A binder for this site has to satisfy two kinds of chemistry at once: exposed aromatic rings that invite nonpolar cover, and loops rich in lysine, serine and aspartate that need polar partners. The target is a bacterial sequence annotated as 1-deoxy-D-xylulose-5-phosphate synthase, possibly a single domain of it, and the binder is a nanobody. Every structure and binding outcome here comes from computational prediction rather than measurement.

Target sequence: METDKSPEAFKLARSKIMYIEDKSEGIDGSARIGRVFFSKSGKTLYYRGRKFQSLKGRGFKANYFDVETGNHFWISGPRKDKNDRLHGGNQGVEIDQDVYEEYVEYTSS

Starting nanobody: QVQLQESGGGLVQPGGSLRLSCAASGRTFLPIAMGWFRQAPGKGREFVASIEWDDGSTDYTDSVKGRFTISRDNAKNTMYLQMNNLKPEDTATYYCARLDLVYNRYSSRLQLHWGQGTQVTVSS

Co-folded model of the target and the binder:
Amino acid sequence: METDKSPEAFKLARSKIMYIEDKSEGIDGSARIGRVFFSKSGKTLYYRGRKFQSLKGRGFKANYFDVETGNHFWISGPRKDKNDRLHGGNQGVEIDQDVYEEYVEYTSS
Amino acid sequence: QVQLQESGGGLVQPGGSLRLSCAASGRTFLPIAMGWFRQAPGKGREFVASIEWDDGSTDYTDSVKGRFTISRDNAKNTMYLQMNNLKPEDTATYYCARLDLVYNRYSSRLQLHWGQGTQVTVSS
């Protein structure tokens, strides 16, 4: 296990741009590209004010749940081809403004 | 706004023990972790120990493993560092640190808060 010992590393707890789809309202749920923060242990994901933990393979087209509401989510690395929706719907995916340039660069390379 | 108040520092002989406390107060958004850092004269600030707020996972720098124990009391919003078998090389100002996720409708960011520091001196 790699241990980071600097103050900057403590402040820079791991984050990634991710595809985040809310499954609580069916097939065409809200989907976004946003910055997700990972706890140092990797057990908890944070997106805005929400905390997520793994369903450990027990979800139907979902891999995480919101620990406070129980709602199911699909959270994954965004695809370069932008074809992230699992059910193939044509609903738009919103891009959080704070990740827009990073996401455009990622999908253009 | 988060305010961090350290206590428990002092002068101790080699082999002795001290217990540091760090109480957090004020408004916060989403606490992620807390930790202890230290700075000896003429050196940079270095990591000592951390604890994840939600699951209690801990981490320590190698030179303190087996001697220092970090813990937390979420109800009191307080973190502790039990320091046993202290050595002169442990002499430093010890700082409490807290990592929060701060967010609004446009962005989210990690925000690091520091305490004022408490002096630990290990000397004969």

Residues are numbered sequentially along each chain, without an antibody numbering scheme. In the starting model, CDR1 lies against target F10, Y46 and K51, while acidic residues of CDR2 meet target K40, S41 and K51. CDR3 stretches from target F10 across F37 to R48 and D98, and the framework touches target K5, P7 and F10. Each mutant is made from the best design so far, and all substitutions are in the binder.

Does binding to the target go down after S50F/L101V?

Result: Yes, it is predicted to go down. In CDR2, S50 only grazes target F10 and K40, whereas phenylalanine rests against both. In CDR3, V101 keeps leucine's contact with target F37 and adds Y46, but binder L110 loses target A13. The added contacts do not explain the decline, and neither substitution can be blamed separately. The starting design stays.

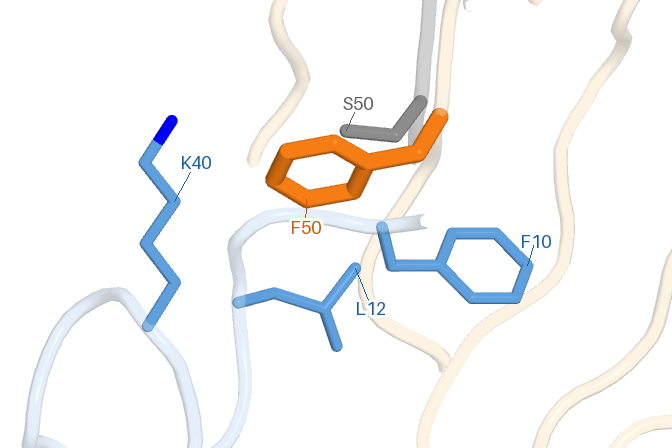
S50F is shown with target F10, L12 and K40, with the old side chain gray, the new one orange and target residues blue. In every panel, a dashed line is a polar contact in that particular model; the text goes by what most predictions agree on, which may be fewer bonds.

Is there any binding benefit from D55E?

Result: Yes, a predicted benefit. In CDR2, D55 hydrogen-bonds to target S41 and leans on K43. Glutamate instead bonds to target S39, S41 and T44, including the T44 backbone. Its extra methylene probably lets the carboxylate reach a whole cluster of hydrogen-bond donors. Elsewhere the binder gains contacts with target A9, K11 and L12, while its framework releases target P7. D55E is carried forward.

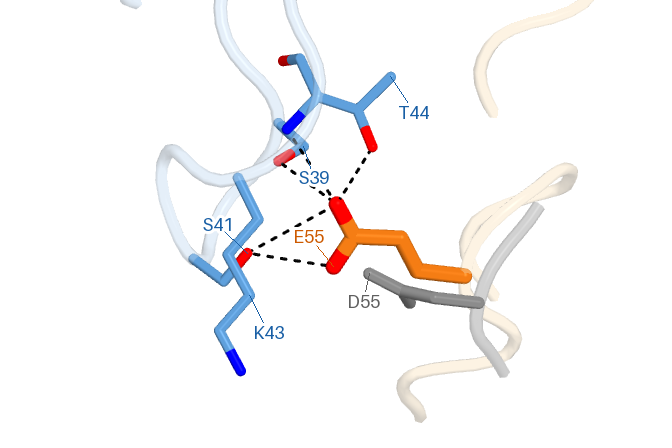
D55E is shown with target S39, S41, K43 and T44.

Is binding better after D54V, or not?

Result: It is not; predicted binding is worse. D54, in CDR2, makes a hydrogen bond to target Y46 and a salt bridge to target K51. Valine sits against target T44 and K51 but can make neither polar interaction, which is the likely cost. Binder E52 and D59 also lose some packing. The mutant is set aside.

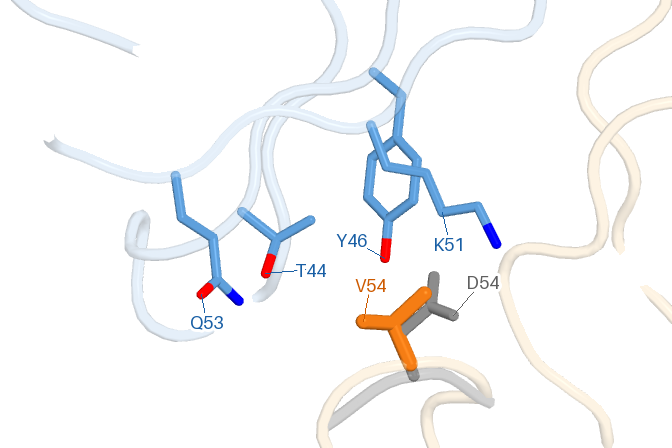
D54V is shown with target T44, Y46, K51 and Q53.

Is binding preserved, improved or reduced following I32L?

Result: Preserved, in the prediction. Both isomers lie against target Y46 from CDR1, suggesting that the ring accepts aliphatic cover with either branching pattern. The best design so far retains I32.

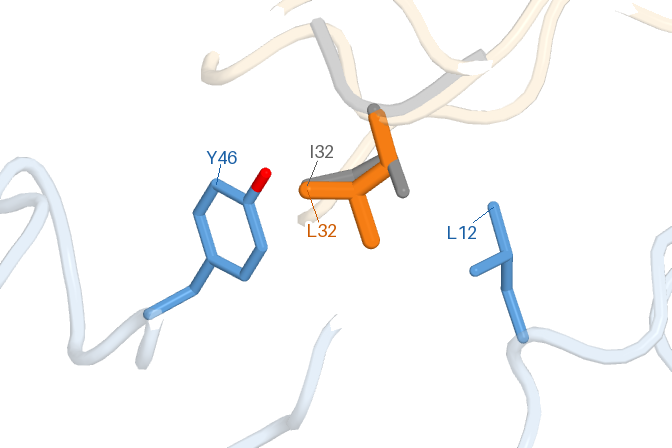
I32L is shown with target L12 and Y46.

Would you keep the S108R/L110V mutant or drop it?

Result: Drop it; predicted binding suffers badly. Beforehand, these CDR3 residues both engage the target: the S108 backbone bonds to target D98, and L110 touches target P7 and F37. The mutant cannot be placed reliably on the target, so there are no new contacts to interpret. A bulky cation, a shortened hydrophobic side chain or both could be responsible.

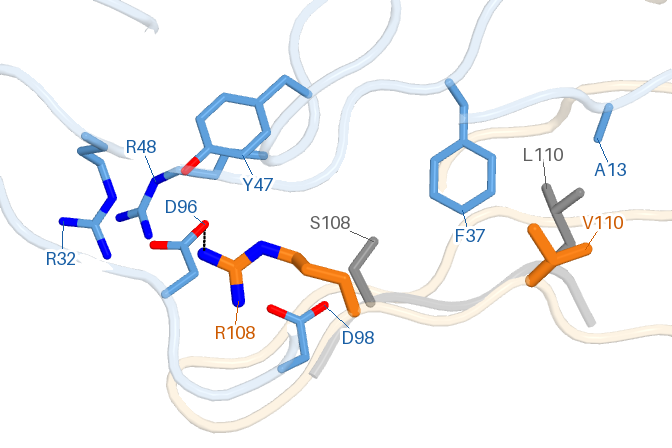
S108R/L110V is shown with target residues including A13, F37, R48 and D98.

In which direction does D59Y push binding?

Result: Downward, according to the model. In the best design so far, D59 of CDR2 lies against target K11 and forms a salt bridge with it. Tyrosine rests on target K40 instead. A neutral ring is probably a poor exchange for a negative charge among these lysines, and D59 stays.

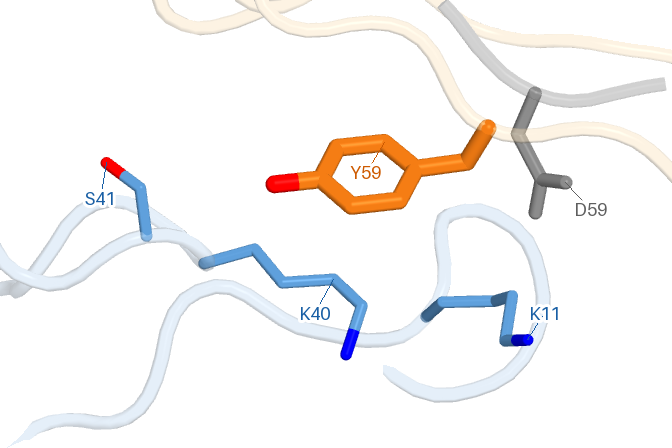
D59Y is shown with target K11, K40 and S41.

After E52Y, does binding go down?

Result: Yes, computed binding falls. E52, in CDR2, touches target L12 and K40 and hydrogen-bonds to the K40 backbone. Tyrosine keeps all of this, adding contact with target S39 and a bond to the target A13 backbone. However, binder A33 moves from target F10 to L12, binder E55 loses its bond to the target T44 backbone, and binder D59 loses its packing against target K11. The ring may gain its own contacts at its neighbors' expense. E52 stays.

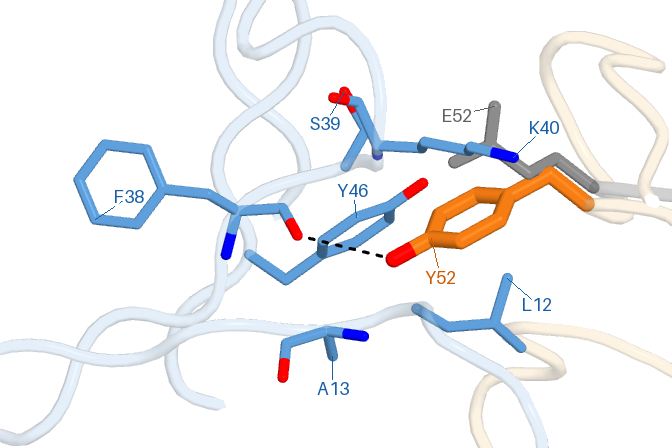
E52Y is shown with target residues including L12, A13, S39 and K40.

Does Y106K bring any binding benefit?

Result: No benefit and no harm are predicted. Tyrosine and lysine at this CDR3 position both touch target Q97 and bond backbone to backbone with target D98. Lysine adds a similar bond to Q97. Reliance on the main chain may explain why such different side chains serve equally. Y106 is retained.

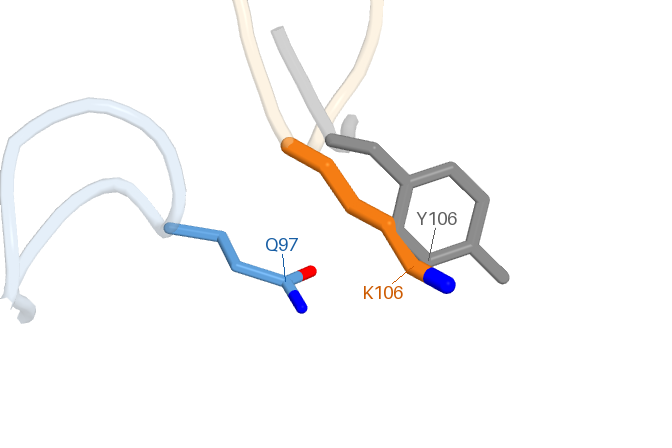
Y106K is shown with target Q97.

Is binding better with S108A/R109S, or not?

Result: No, it is predicted to be worse. In CDR3, A108 preserves the backbone bond to target D98, while R109, which only brushes target F37, becomes a serine with no lasting contact. Farther away, binder Y103 gains target Y47, but binder L110 loses target P7 and binder D59 loses its packing and salt bridge with target K11. These indirect losses may matter more than the local changes. Neither substitution is kept.

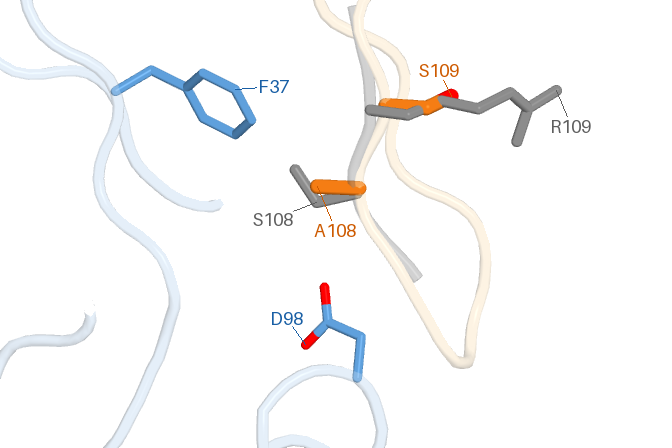
S108A/R109S is shown with target F37 and D98.

Following S108Q, is binding preserved, improved or reduced?

Result: Modelled binding is preserved. Glutamine keeps serine's backbone bond to target D98, adds hydrogen bonds to the backbones of target R35 and R48, and nestles against target F37, Y47 and R48. The contacts alone do not explain the lack of gain, although desolvating and ordering a flexible amide could offset them. S108 stays.

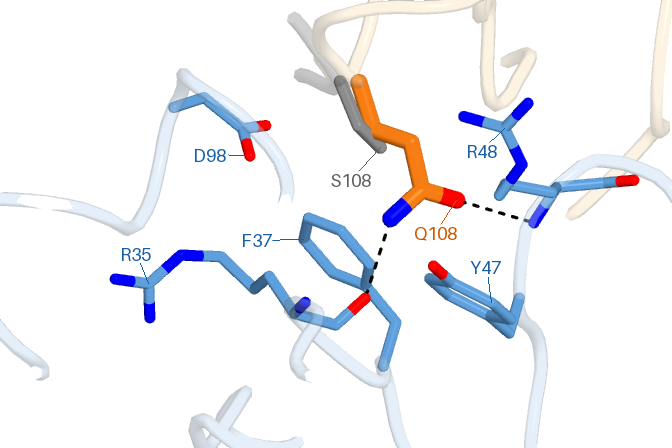
S108Q is shown with target R35, F37, Y47, R48 and D98.

Would you keep L30F/Y103W or drop it?

Result: Either would do; predicted binding hardly shifts. F30 in CDR1 covers target Y46, G49 and K51 just as leucine does, and W103 in CDR3 covers target R48 and G49 just as tyrosine does. The larger side chains find no new partners, which may be why they add nothing. The best design so far is unchanged.

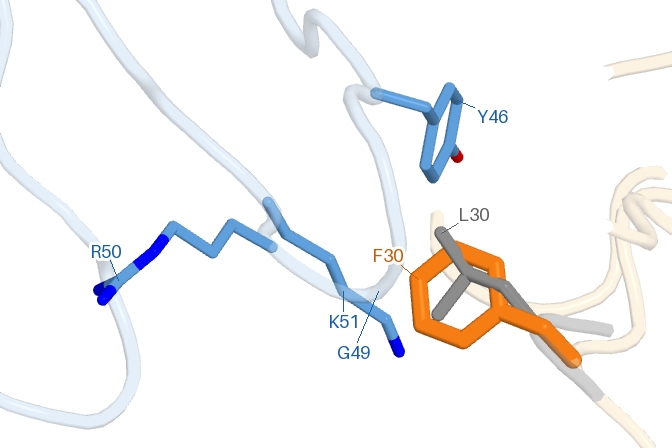
L30F is shown with target Y46, G49, R50 and K51.

Which way does Y106M/S108T push binding?

Result: Downward, in the prediction. Both CDR3 positions keep their backbone bonds to target D98, M106 still touches target Q97, and T108 adds target F37. The losses lie elsewhere: binder A33 leaves target F10, and the salt bridge from binder D59 to target K11 breaks. A small change in how the binder sits is a plausible cause, though it cannot be assigned to either substitution. Both are discarded.

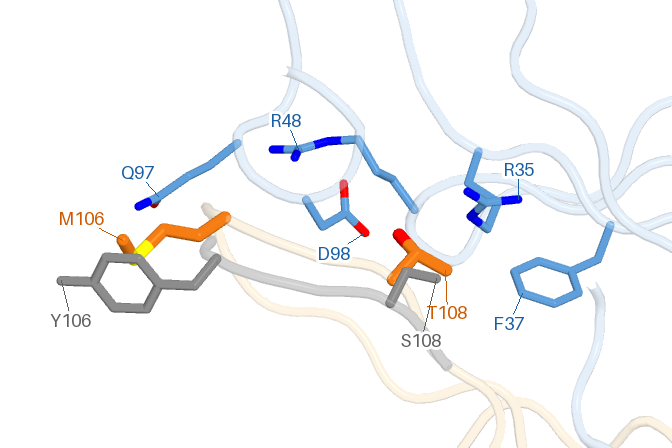
Y106M/S108T is shown with target R35, F37, R48, Q97 and D98.

Does binding drop after Y106L?

Result: No, it is expected to stay level. Tyrosine's contact with target Q97 and backbone bond to D98 give way to glancing contacts with target R48, Q97 and D98, so even that bond appears dispensable. Binder D59 also stops packing against target K11, with no evident penalty. Y106 remains.

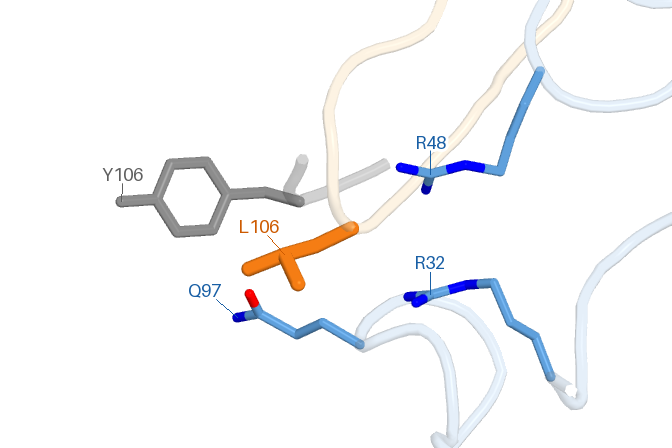
Y106L is shown with target R32, R48 and Q97.

Is any binding benefit gained from E52T?

Result: None; it is a large predicted liability. Threonine makes no stable target contact, giving up glutamate's hold on target L12 and K40. Binder E55 also loses its bond to the target T44 backbone, and binder D59 disengages from target K11. The short, branched side chain probably cannot span the gap, which would loosen the rest of CDR2. E52 is retained.

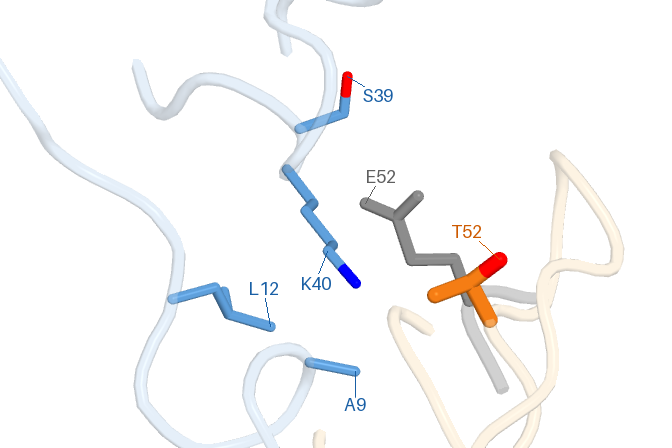
E52T is shown with target A9, L12, S39 and K40.

Is binding better after A33K/D54V, or not?

Result: Better, yes, as predicted by the model. In CDR1, A33 touches only target F10. Lysine keeps that contact, forms a salt bridge with target D4 and hydrogen-bonds to the backbones of target F10 and L12. Its hydrocarbon stem suits the ring, and its charged tip suits the carboxylate and carbonyls. V54 trades aspartate's polar bonds for packing against target T44, Y46 and K51. The binder also shifts, bringing its framework onto target K5, S6 and P7, while binder S50 leaves target F10 and binder E52 leaves target L12.

Because D54V alone is worse in the same background, the gain points to A33K. Lysine is not tested alone, so whether valine helps or hinders in the shifted pose is unknown. Both substitutions are carried forward.

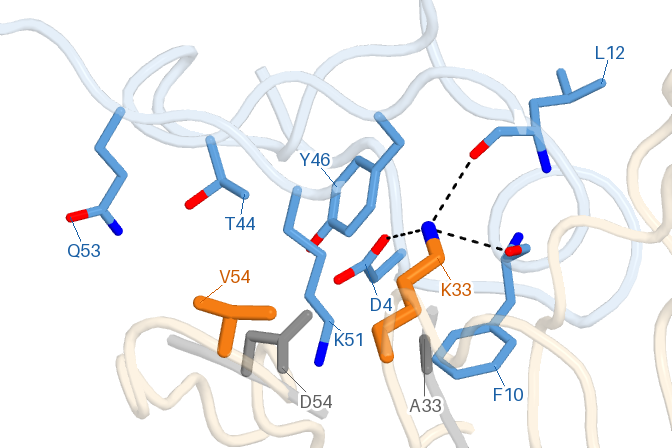
A33K/D54V is shown with target residues including D4, F10, L12, T44, Y46 and K51.

Does R105K leave binding preserved, improved or reduced?

Result: Predicted binding is preserved. Both residues bond to target R48 through the CDR3 backbone, so swapping one cationic side chain for another probably matters little. Binder E52 gains contact with target S39, and binder D59 comes near the like-charged target D4, with no clear net effect. R105 stays.

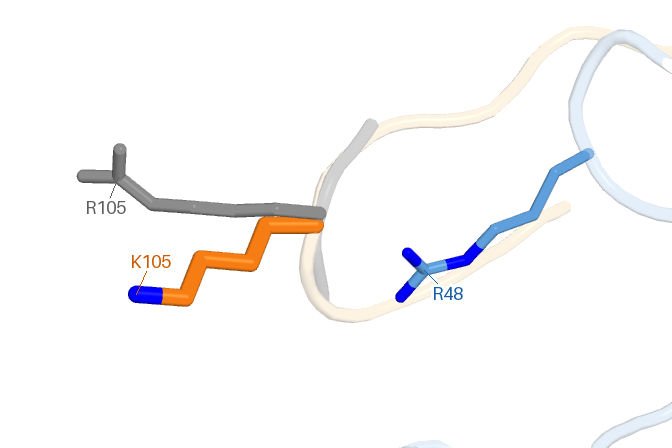
R105K is shown with target R48.

The best design overall is A33K/D54V/D55E. It is predicted to bind far better than the starting nanobody, with moderate confidence in the modelled interface.

Final sequence: QVQLQESGGGLVQPGGSLRLSCAASGRTFLPIKMGWFRQAPGKGREFVASIEWVEGSTDYTDSVKGRFTISRDNAKNTMYLQMNNLKPEDTATYYCARLDLVYNRYSSRLQLHWGQGTQVTVSS

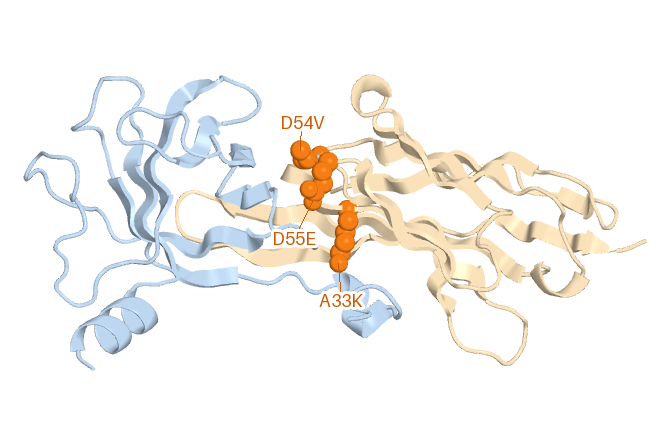
The final complex is shown with the target pale blue, the binder pale orange and the side chains of A33K/D54V/D55E as orange spheres.

For this target, the predictions favor charged side chains long enough to reach several partners. Glutamate at binder position 55 suits the hydroxyls of target S39 and S41. Lysine at binder position 33, seen only alongside V54, suits target D4 and the backbone around target F10. They also favor aspartate at binder position 59, which pairs with target lysines, K5 and K40 in the final model.

Around these polar anchors, the favored design keeps nonpolar cover. Binder L30, I32, V54 and L101 surround target Y46, binder L101 and L110 cover target F37, and binder F37, L112 and W114 cover the helix bearing target P7 and F10. Binder positions 105, 106 and 108 hydrogen-bond through their backbones and tolerate the single substitutions tried, although every double mutant involving 108 fares worse.

The predictions argue against replacing binder E52 with tyrosine or especially threonine, at least before the pose shifts and leaves it near the like-charged target D4. They also disfavor an aromatic ring at binder position 59 and valine at 54 on its own. Added bulk and extra contacts are no assurance of better predicted binding, particularly when existing polar interactions are disturbed.